# Minibinder design against a Spirochaetota nucleotidyltransferase domain

This site asks one small protein to satisfy two kinds of chemistry. Exposed aromatic and aliphatic side chains need covering, while nearby charges and backbone groups need polar partners wherever water is displaced. The target is a polymerase beta nucleotidyltransferase domain-containing protein from Spirochaetota, possibly just one domain of it, and the binder has 63 residues in three helices. All structures and outcomes here come from computational prediction and assessment of the interface, not from measurement.

Target sequence: MEVEPDGIATMRSFIQRKRREELAKRKENLAKAREDFRLIVDLIIKDFDPDKIYQWGSLVEGSTFQDISDIDVAVAGIIDAERFFRLYGMAQKLTRFPLHIVQLETIHPSYANDIITKGVVIYERPLR

Starting binder: DLEAFYRLYQAVAPSPEFRRFYRQFWYLNADDGDDGDDEDRRRRSVARLLAFLLRFLARVRRQ

Folding the sequences together gives this model.
């Protein structure tokens, strides 16, 4: 028996489709952000030889797929202003997402400590 | 002065307030982004950061 759509069934189908579309878009954005993050990390390591790189911010502080909205990177060992902004500019061209890069030795120690304790170590220069 | 700008940026950049403002500004001006050549892109990125910082500081003063 085929049931003709009514107002409630049509509304339910529309809401379900919109949710499915939103979830797919969030997954696509997450995949793009993760790829961009990896490309940015690779660039920083290769071209700037940092001491450390941390992932921080919303991706670490309990963010879900629903909350991915920007890329947060913290670097150690890039103290020179010119080098930092060259790094930032090169990294920004690798992503369409908002990019936040901070330099651990230069930001306020309270923020640096939060990043070191709550963040995820992505890269650390090998011991020598 | 690049060093002064650098220090001001690093003083503000990790704060939750600046990060929220930056994200909102970014999405409101997403179509304004130009992906020209690499050199132009780097210079525009620094200019955009300065503009963000100045707008953020003006907003904080009002509040």
């Amino acid at each position: 028996m085929e049931v003709e759509p009514d107002g409630i069934a049509t509304m339910r189908s529309f809401i379900q489709r919109k949710r499915r579309e939103e979830l797919a878009k969030r997954k696509e954005n997450l995949a793009k952000a993760r790829e961009d993050f990896r490309l940015i990390v690779d660039l920083i390591i290769k071209d700037f030889d940092p001491d450390k790189i941390y992932q921080w911010g919303s991706l670490v502080e309990g963010s879900t797929f629903q909350d991915i909205s920007d890329i947060d990177v913290a670097v150690a060992g890039i103290i020179d202003a010119e080098r930092f902004f060259r790094l930032y500019g090169m990294a920004q061209k690798l992503t369409r997402f908002p990019l936040h890069i901070v330099q651990l030795e230069t930001i306020h120690p309270s923020y640096a400590n939060d990043i070191i304790t709550k963040g995820v170590v992505i890269y650390e220069r090998p011991l020598r | 002065d690049l060093e002064a700008f650098y220090r001001l940026y690093q003083a503000v950049a990790p704060s939750p307030e600046f990060r929220r403002f930056y994200r909102q500004f970014w999405y409101l001006n997403a179509d304004d982004g130009d992906d020209g050549d690499d050199e132009d892109r780097r210079r525009r990125s620094v200019a955009r950061l300065l503009a963000f910082l100045l707008r953020f500081l003006a907003r904080v003063r009002r509040q």

Each design is compared with the baseline, the best design so far. Swaps always refer to binder residues.

1. R23Y with D38E comes out far behind in the prediction. In the baseline, binder R23 in helix 2 forms a salt bridge with target D70, and binder D38 in helix 3 forms one with target K93. Glutamate keeps its charge while tyrosine has none, but the complex cannot be modelled reliably enough to show what fails.

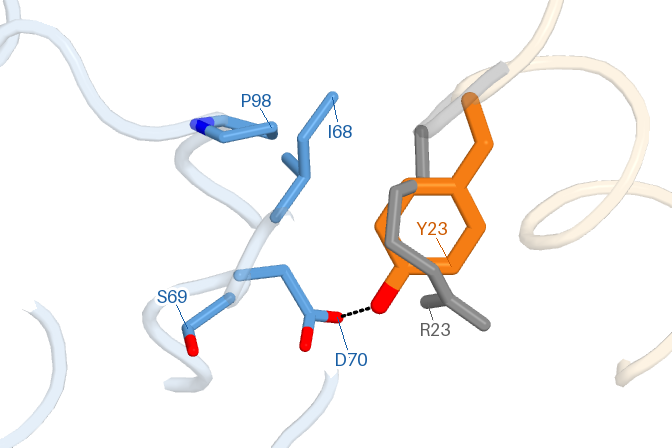
R23Y near target D70 and P98, with the old side chain gray, the new one orange and target residues blue. The close-ups each come from a single predicted structure, whose polar contacts are dashed; a bond that most other predictions lack is treated as absent in the text.

2. S15Y with R42M is computed to be roughly neutral. Loop position 15 only grazes target Y111 with either side chain. In helix 3, methionine trades arginine's contact with target G89 for F85, keeping R86. The baseline stands.

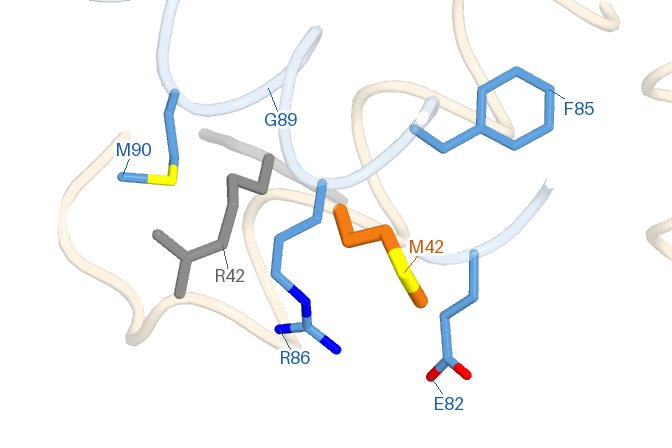
R42M beside target F85, R86 and G89.

3. P14E with R23H is computed to be strongly unfavorable, and its placement is uncertain. Binder P14 normally rests on target V102, I107 and Y111, a nonpolar patch that may suit glutamate poorly. Histidine, shorter than arginine and mostly uncharged, is also an unlikely salt-bridge partner for target D70. Either swap could be responsible.

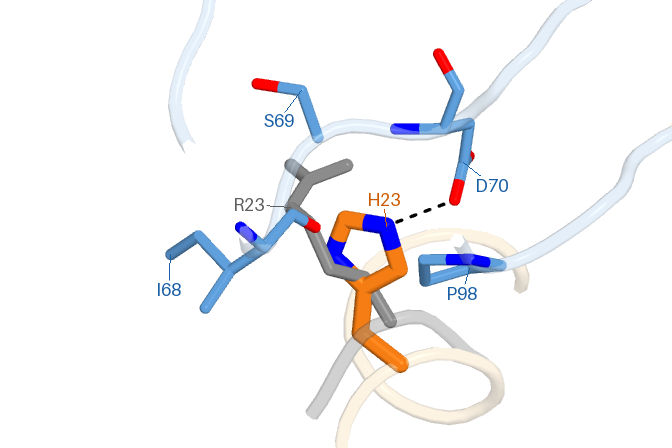
R23H near target S69, D70 and P98.

4. Y9V alone falls far behind in the prediction, leaving no trustworthy pose. Binder Y9, in helix 1, lies against target F84 and hydrogen-bonds to the backbone of I101. Valine has neither the reach nor the hydroxyl, which probably explains the loss.

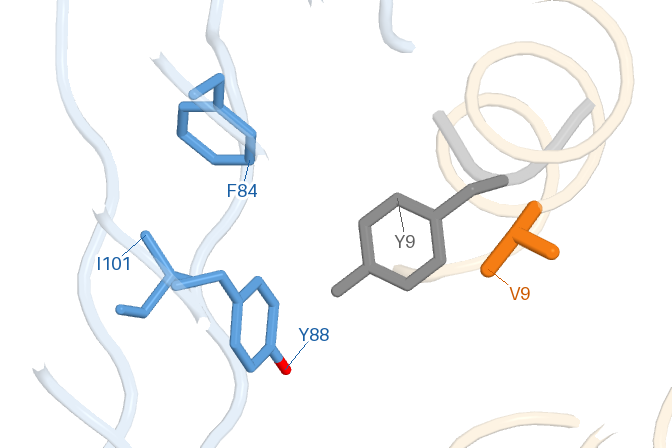
Y9V among target F84, Y88 and I101.

5. Y6M with R42Y comes out about level and is not kept. In helix 1, methionine retains contact with target A81, F84 and F85 but gives up tyrosine's hydrogen bonds to T106 and the I78 and I79 backbone. Binder Y42 lies on target F85 and R86. Elsewhere, binder E39 gains a salt bridge to target R86, binder Y9 loses its backbone bond, and binder E3 nears the like-charged target D80, so gains and losses may cancel.

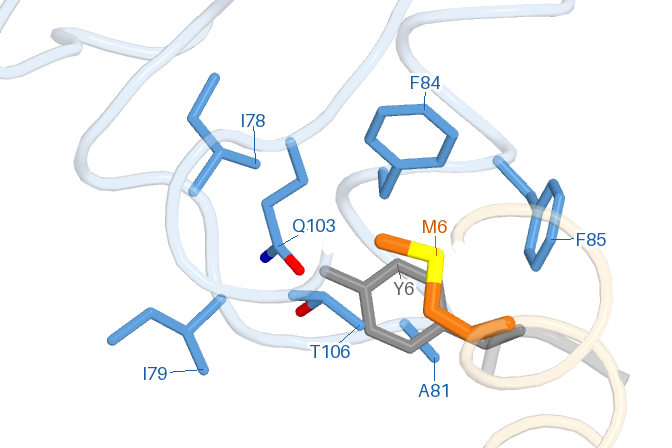
Y6M among target A81, F84, F85 and T106.

6. R23Y on its own is computed to be highly unfavorable, with no dependable binding geometry. This swap is therefore enough to produce a loss like that of design 1. The likely cause is removal of the positive charge facing target D70.

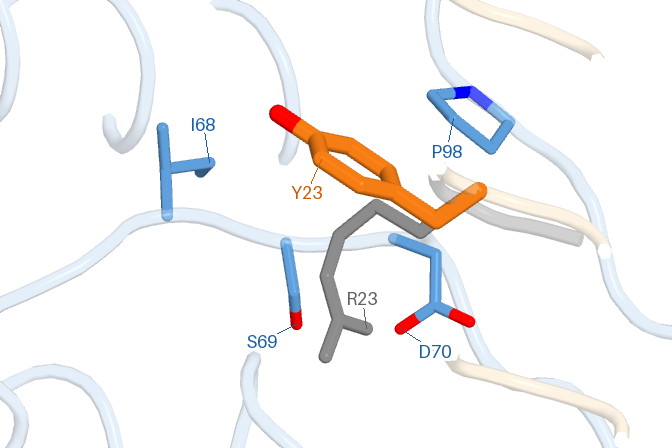
R23Y with target I68, S69, D70 and P98.

7. With R19Q, the design comes out far behind and the prediction settles on no clear pose. Binder R19, in helix 2, lies against target W56 and H100 while pairing with D72. Glutamine is polar but shorter and neutral, suggesting that this acidic region wants a second long, positive side chain.

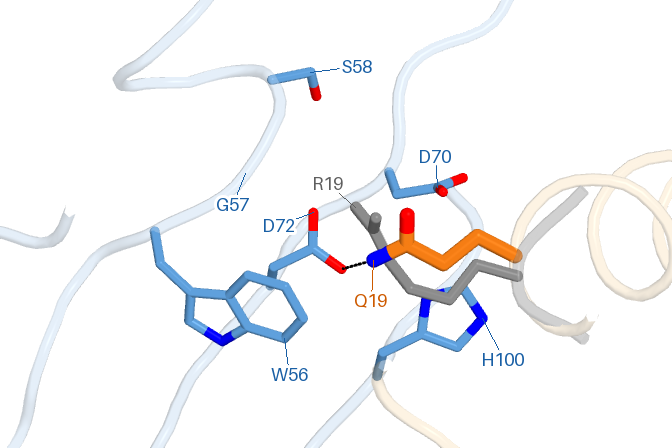
R19Q near target W56, D72 and H100.

8. S15P with Y22L is computed to be very unfavorable, and the docking is doubtful. Binder Y22, in helix 2, normally contacts target P98 and H100 and hydrogen-bonds to Y88. Leucine removes its ring and hydroxyl, while proline restricts the preceding loop. The two effects cannot be separated.

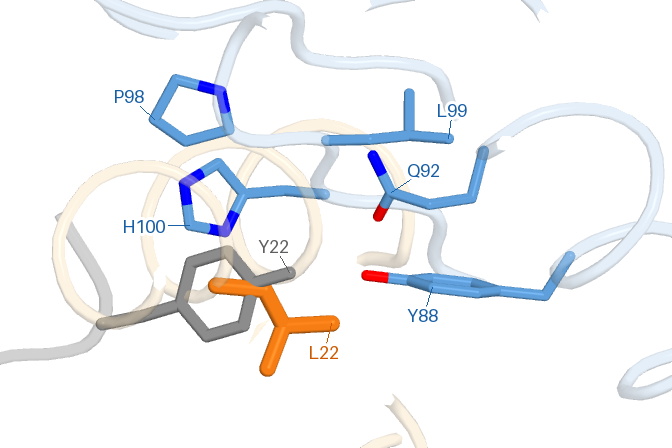
Y22L, overlaid on the earlier pose, near target Y88, P98 and H100.

9. Y27M makes little difference to the prediction and is not adopted. Tyrosine in helix 2 touches target P98, whereas methionine finds no lasting partner, and binder R42 also leaves target G89. These contacts seem to contribute little.

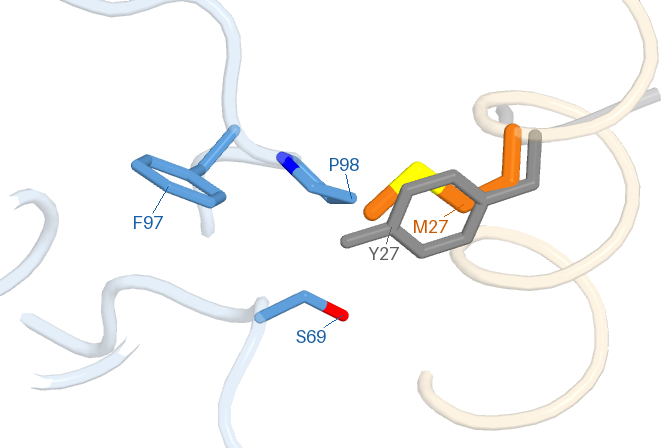
Y27M near target F97 and P98.

10. P14F with W26Y comes out behind in the prediction. Binder F14 reaches target W56 and I115 but leaves I107. In helix 2, Y26 keeps tryptophan's hydrogen bond to the target R96 backbone and its packing on F97 and P98, but loses Q92. Binder Y22 also loses its bond to target Y88. A bulkier loop may disturb the fit, though neither swap is tested alone.

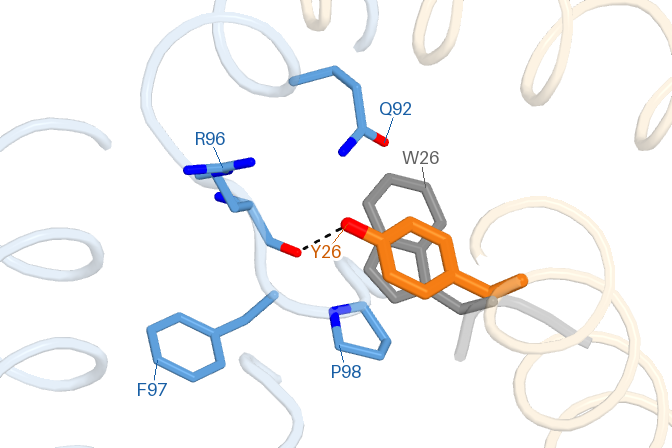
W26Y beside target Q92, R96, F97 and P98.

11. Y27L with R42H is computed to be about even with the baseline, which stays. Leucine also lets go of target P98, supporting a minor role for position 27. Binder H42 contacts target F85 and R86 and hydrogen-bonds to the F85 backbone, while binder R19 gains a salt bridge to target E61. The added polar contacts bring no net benefit.

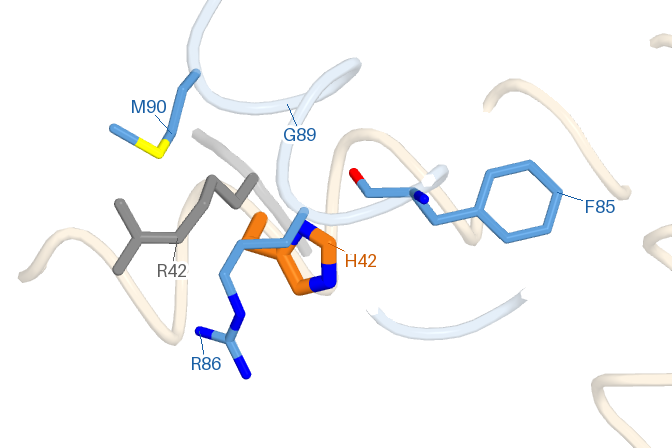
R42H beside target F85, R86 and G89.

12. Y9T is computed to be severely unfavorable, with no credible pose. Threonine has a hydroxyl, but probably holds it too close to the helix to reach target I101, and it offers no ring for F84.

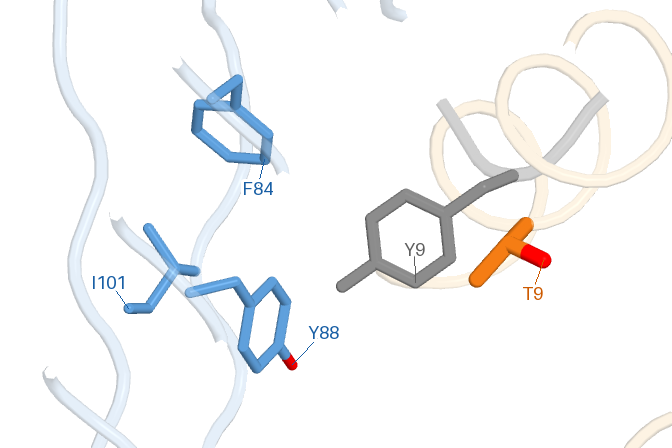
Y9T near target F84, Y88 and I101.

13. Y22F with R42E comes out ahead in the prediction. Binder F22 keeps the packing on target P98 and H100 without the bond to Y88. Binder E42 leaves the positive target R86, lies along G89 and M90, and forms a salt bridge with K93. Binder Q10 gains a bond to the target I101 backbone, and binder S45 and L50 meet target Q92 and F85, respectively. Better charge matching is a plausible reason, though the swaps share the credit. Both enter the baseline.

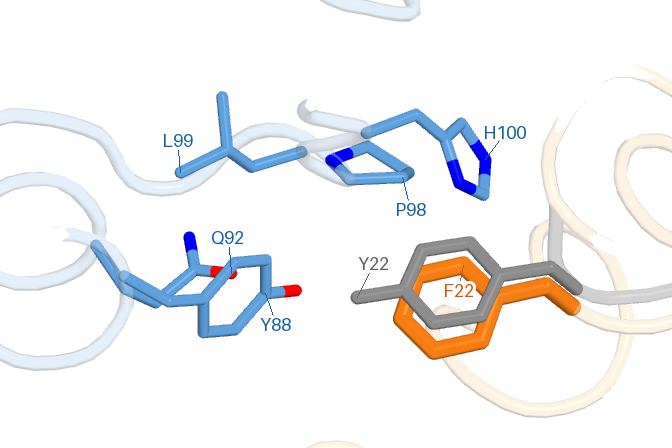
Y22F among target Y88, P98 and H100.

14. Y6H with E42R is computed to be unfavorable. Histidine still touches target A81, F84 and F85 but lacks tyrosine's hydrogen bonds. Restoring arginine removes the salt bridge to target K93, and the recent gains at binder Q10, S45 and L50 disappear. This fits a useful role for E42 without isolating it.

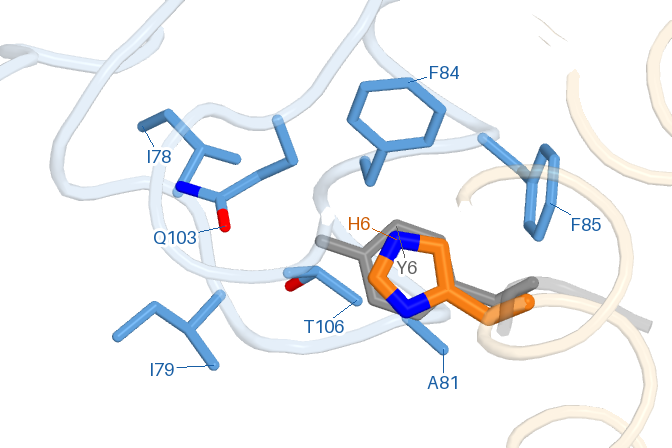
Y6H among target A81, F84, F85 and T106.

15. Q10Y with W26D drops far behind in the prediction, and its position on the target is unresolved. Binder Q10, in helix 1, normally bonds to the backbone of target I101 and Q103, an arrangement tyrosine may be too bulky to copy. Aspartate replaces the ring lying on target F97 and P98 with a small charged group. Either change could be costly.

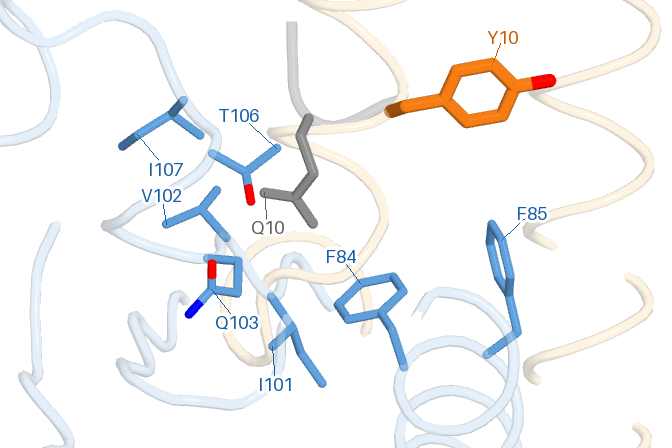
Q10Y, overlaid on the earlier pose, near target I101, V102, Q103 and T106.

16. Y9Q with E42D is computed to be unfavorable by a wide margin. Binder Q9 still touches target F84 but makes no bond to I101. The shorter D42 touches target K93 without a salt bridge and loses G89 and M90, while binder L50 leaves target F85. Both swaps preserve polarity but appear to lack the necessary reach.

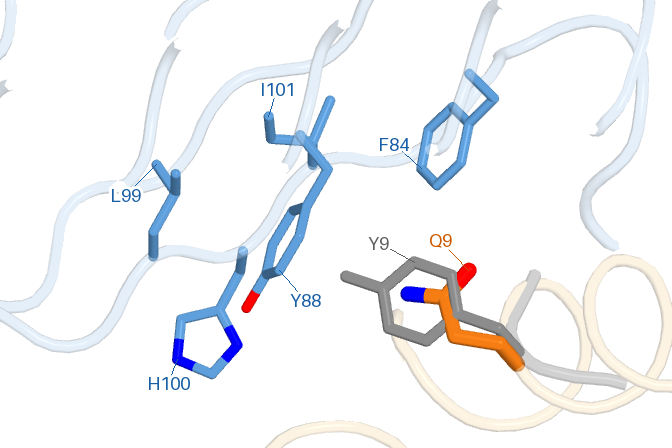
Y9Q near target F84, Y88 and I101.

17. Y9F comes out behind in the prediction. The ring contacts target F84 and Y88, but without a hydroxyl it cannot bond to the I101 backbone. Binder Q10 also loses its bond there, and binder E42 loses some packing. The setback is milder than with valine or threonine, suggesting that both ring and hydroxyl contribute.

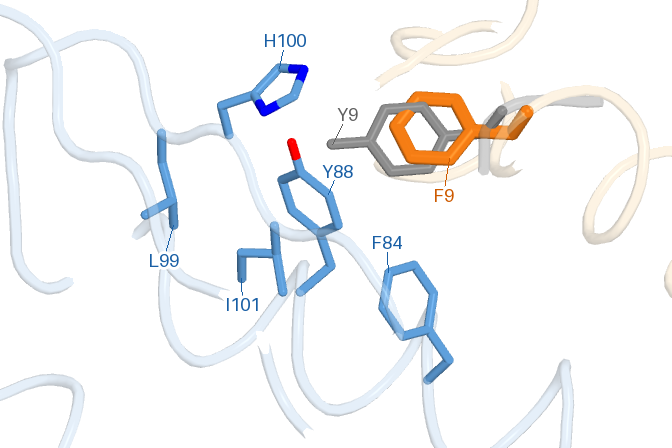
Y9F among target F84, Y88 and I101.

18. F5A is computed to be favorable and joins the baseline. This helix 1 position touches target F85 before and after, so the contacts do not explain the gain. Alanine's high helix propensity or reduced crowding might help.

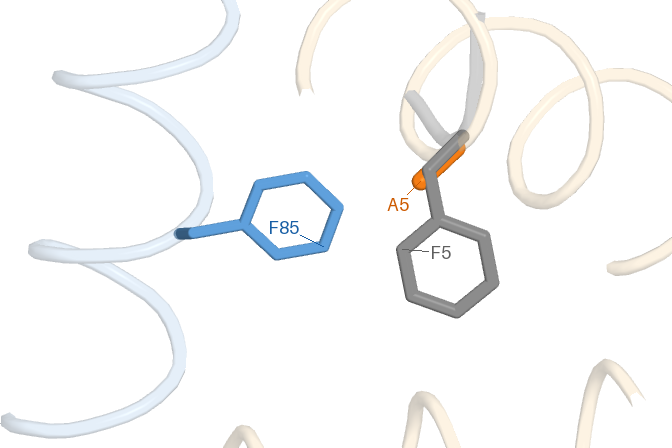
F5A beside target F85.

19. Y6N with W26H comes out ahead in the prediction, and both are kept. Binder N6 retains target A81 and F85 and exchanges tyrosine's hydrogen bonds for one to Q103. Binder H26 preserves the bond to the target R96 backbone and the packing on F97 and P98. Binder R23 and L49 gain packing on target P98 and F85, respectively, but binder Q10 loses its I101 bond and binder E3 approaches target D80. These mixed changes single out neither swap as the cause.

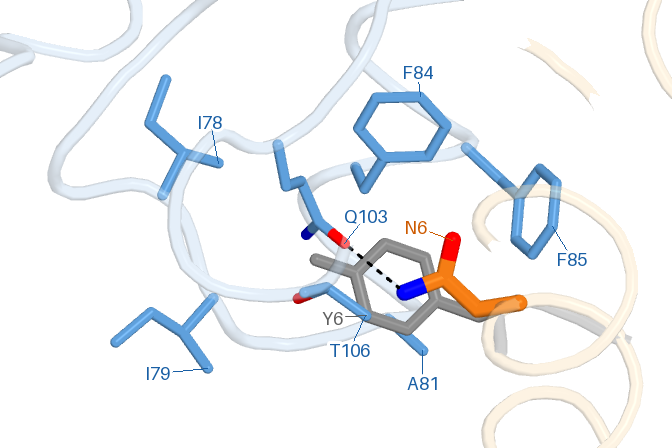
Y6N near target A81, F85, Q103 and T106.

Design 19 is the best overall, carrying F5A, Y6N, Y22F, W26H and R42E. It comes out far ahead of the starting binder, with a confidently predicted interface.

Final binder: DLEAANRLYQAVAPSPEFRRFFRQFHYLNADDGDDGDDEDRERRSVARLLAFLLRFLARVRRQ

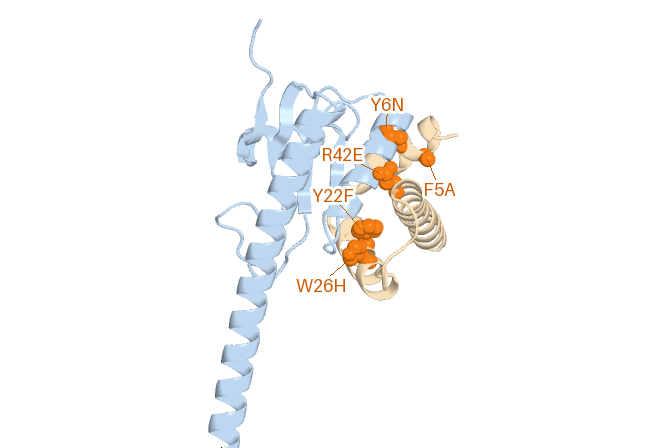
The final complex, with the target pale blue, the binder pale orange and the changed side chains as orange spheres.

## What this target wants from a binder

The predictions most clearly favor tyrosine at binder position 9, spanning target F84 and the I101 backbone, and arginines at 19 and 23, facing target D72 and D70. Every replacement tried at these positions is computed to be unfavorable. A small side chain is favored at binder position 5.

Evidence from paired swaps is less direct. It supports glutamine at binder position 10 for backbone hydrogen bonding, proline at 14 against the nonpolar patch, and phenylalanine at 22 over target P98 and H100. It also supports asparagine at 6 toward target Q103, histidine at 26 toward the R96 backbone, and glutamate at 42 to reach K93. Binder position 27 appears tolerant.

The predictions argue against neutralizing the two arginines, shortening the side chains that make key polar contacts, or assuming that more bulk and more contacts will improve the interface.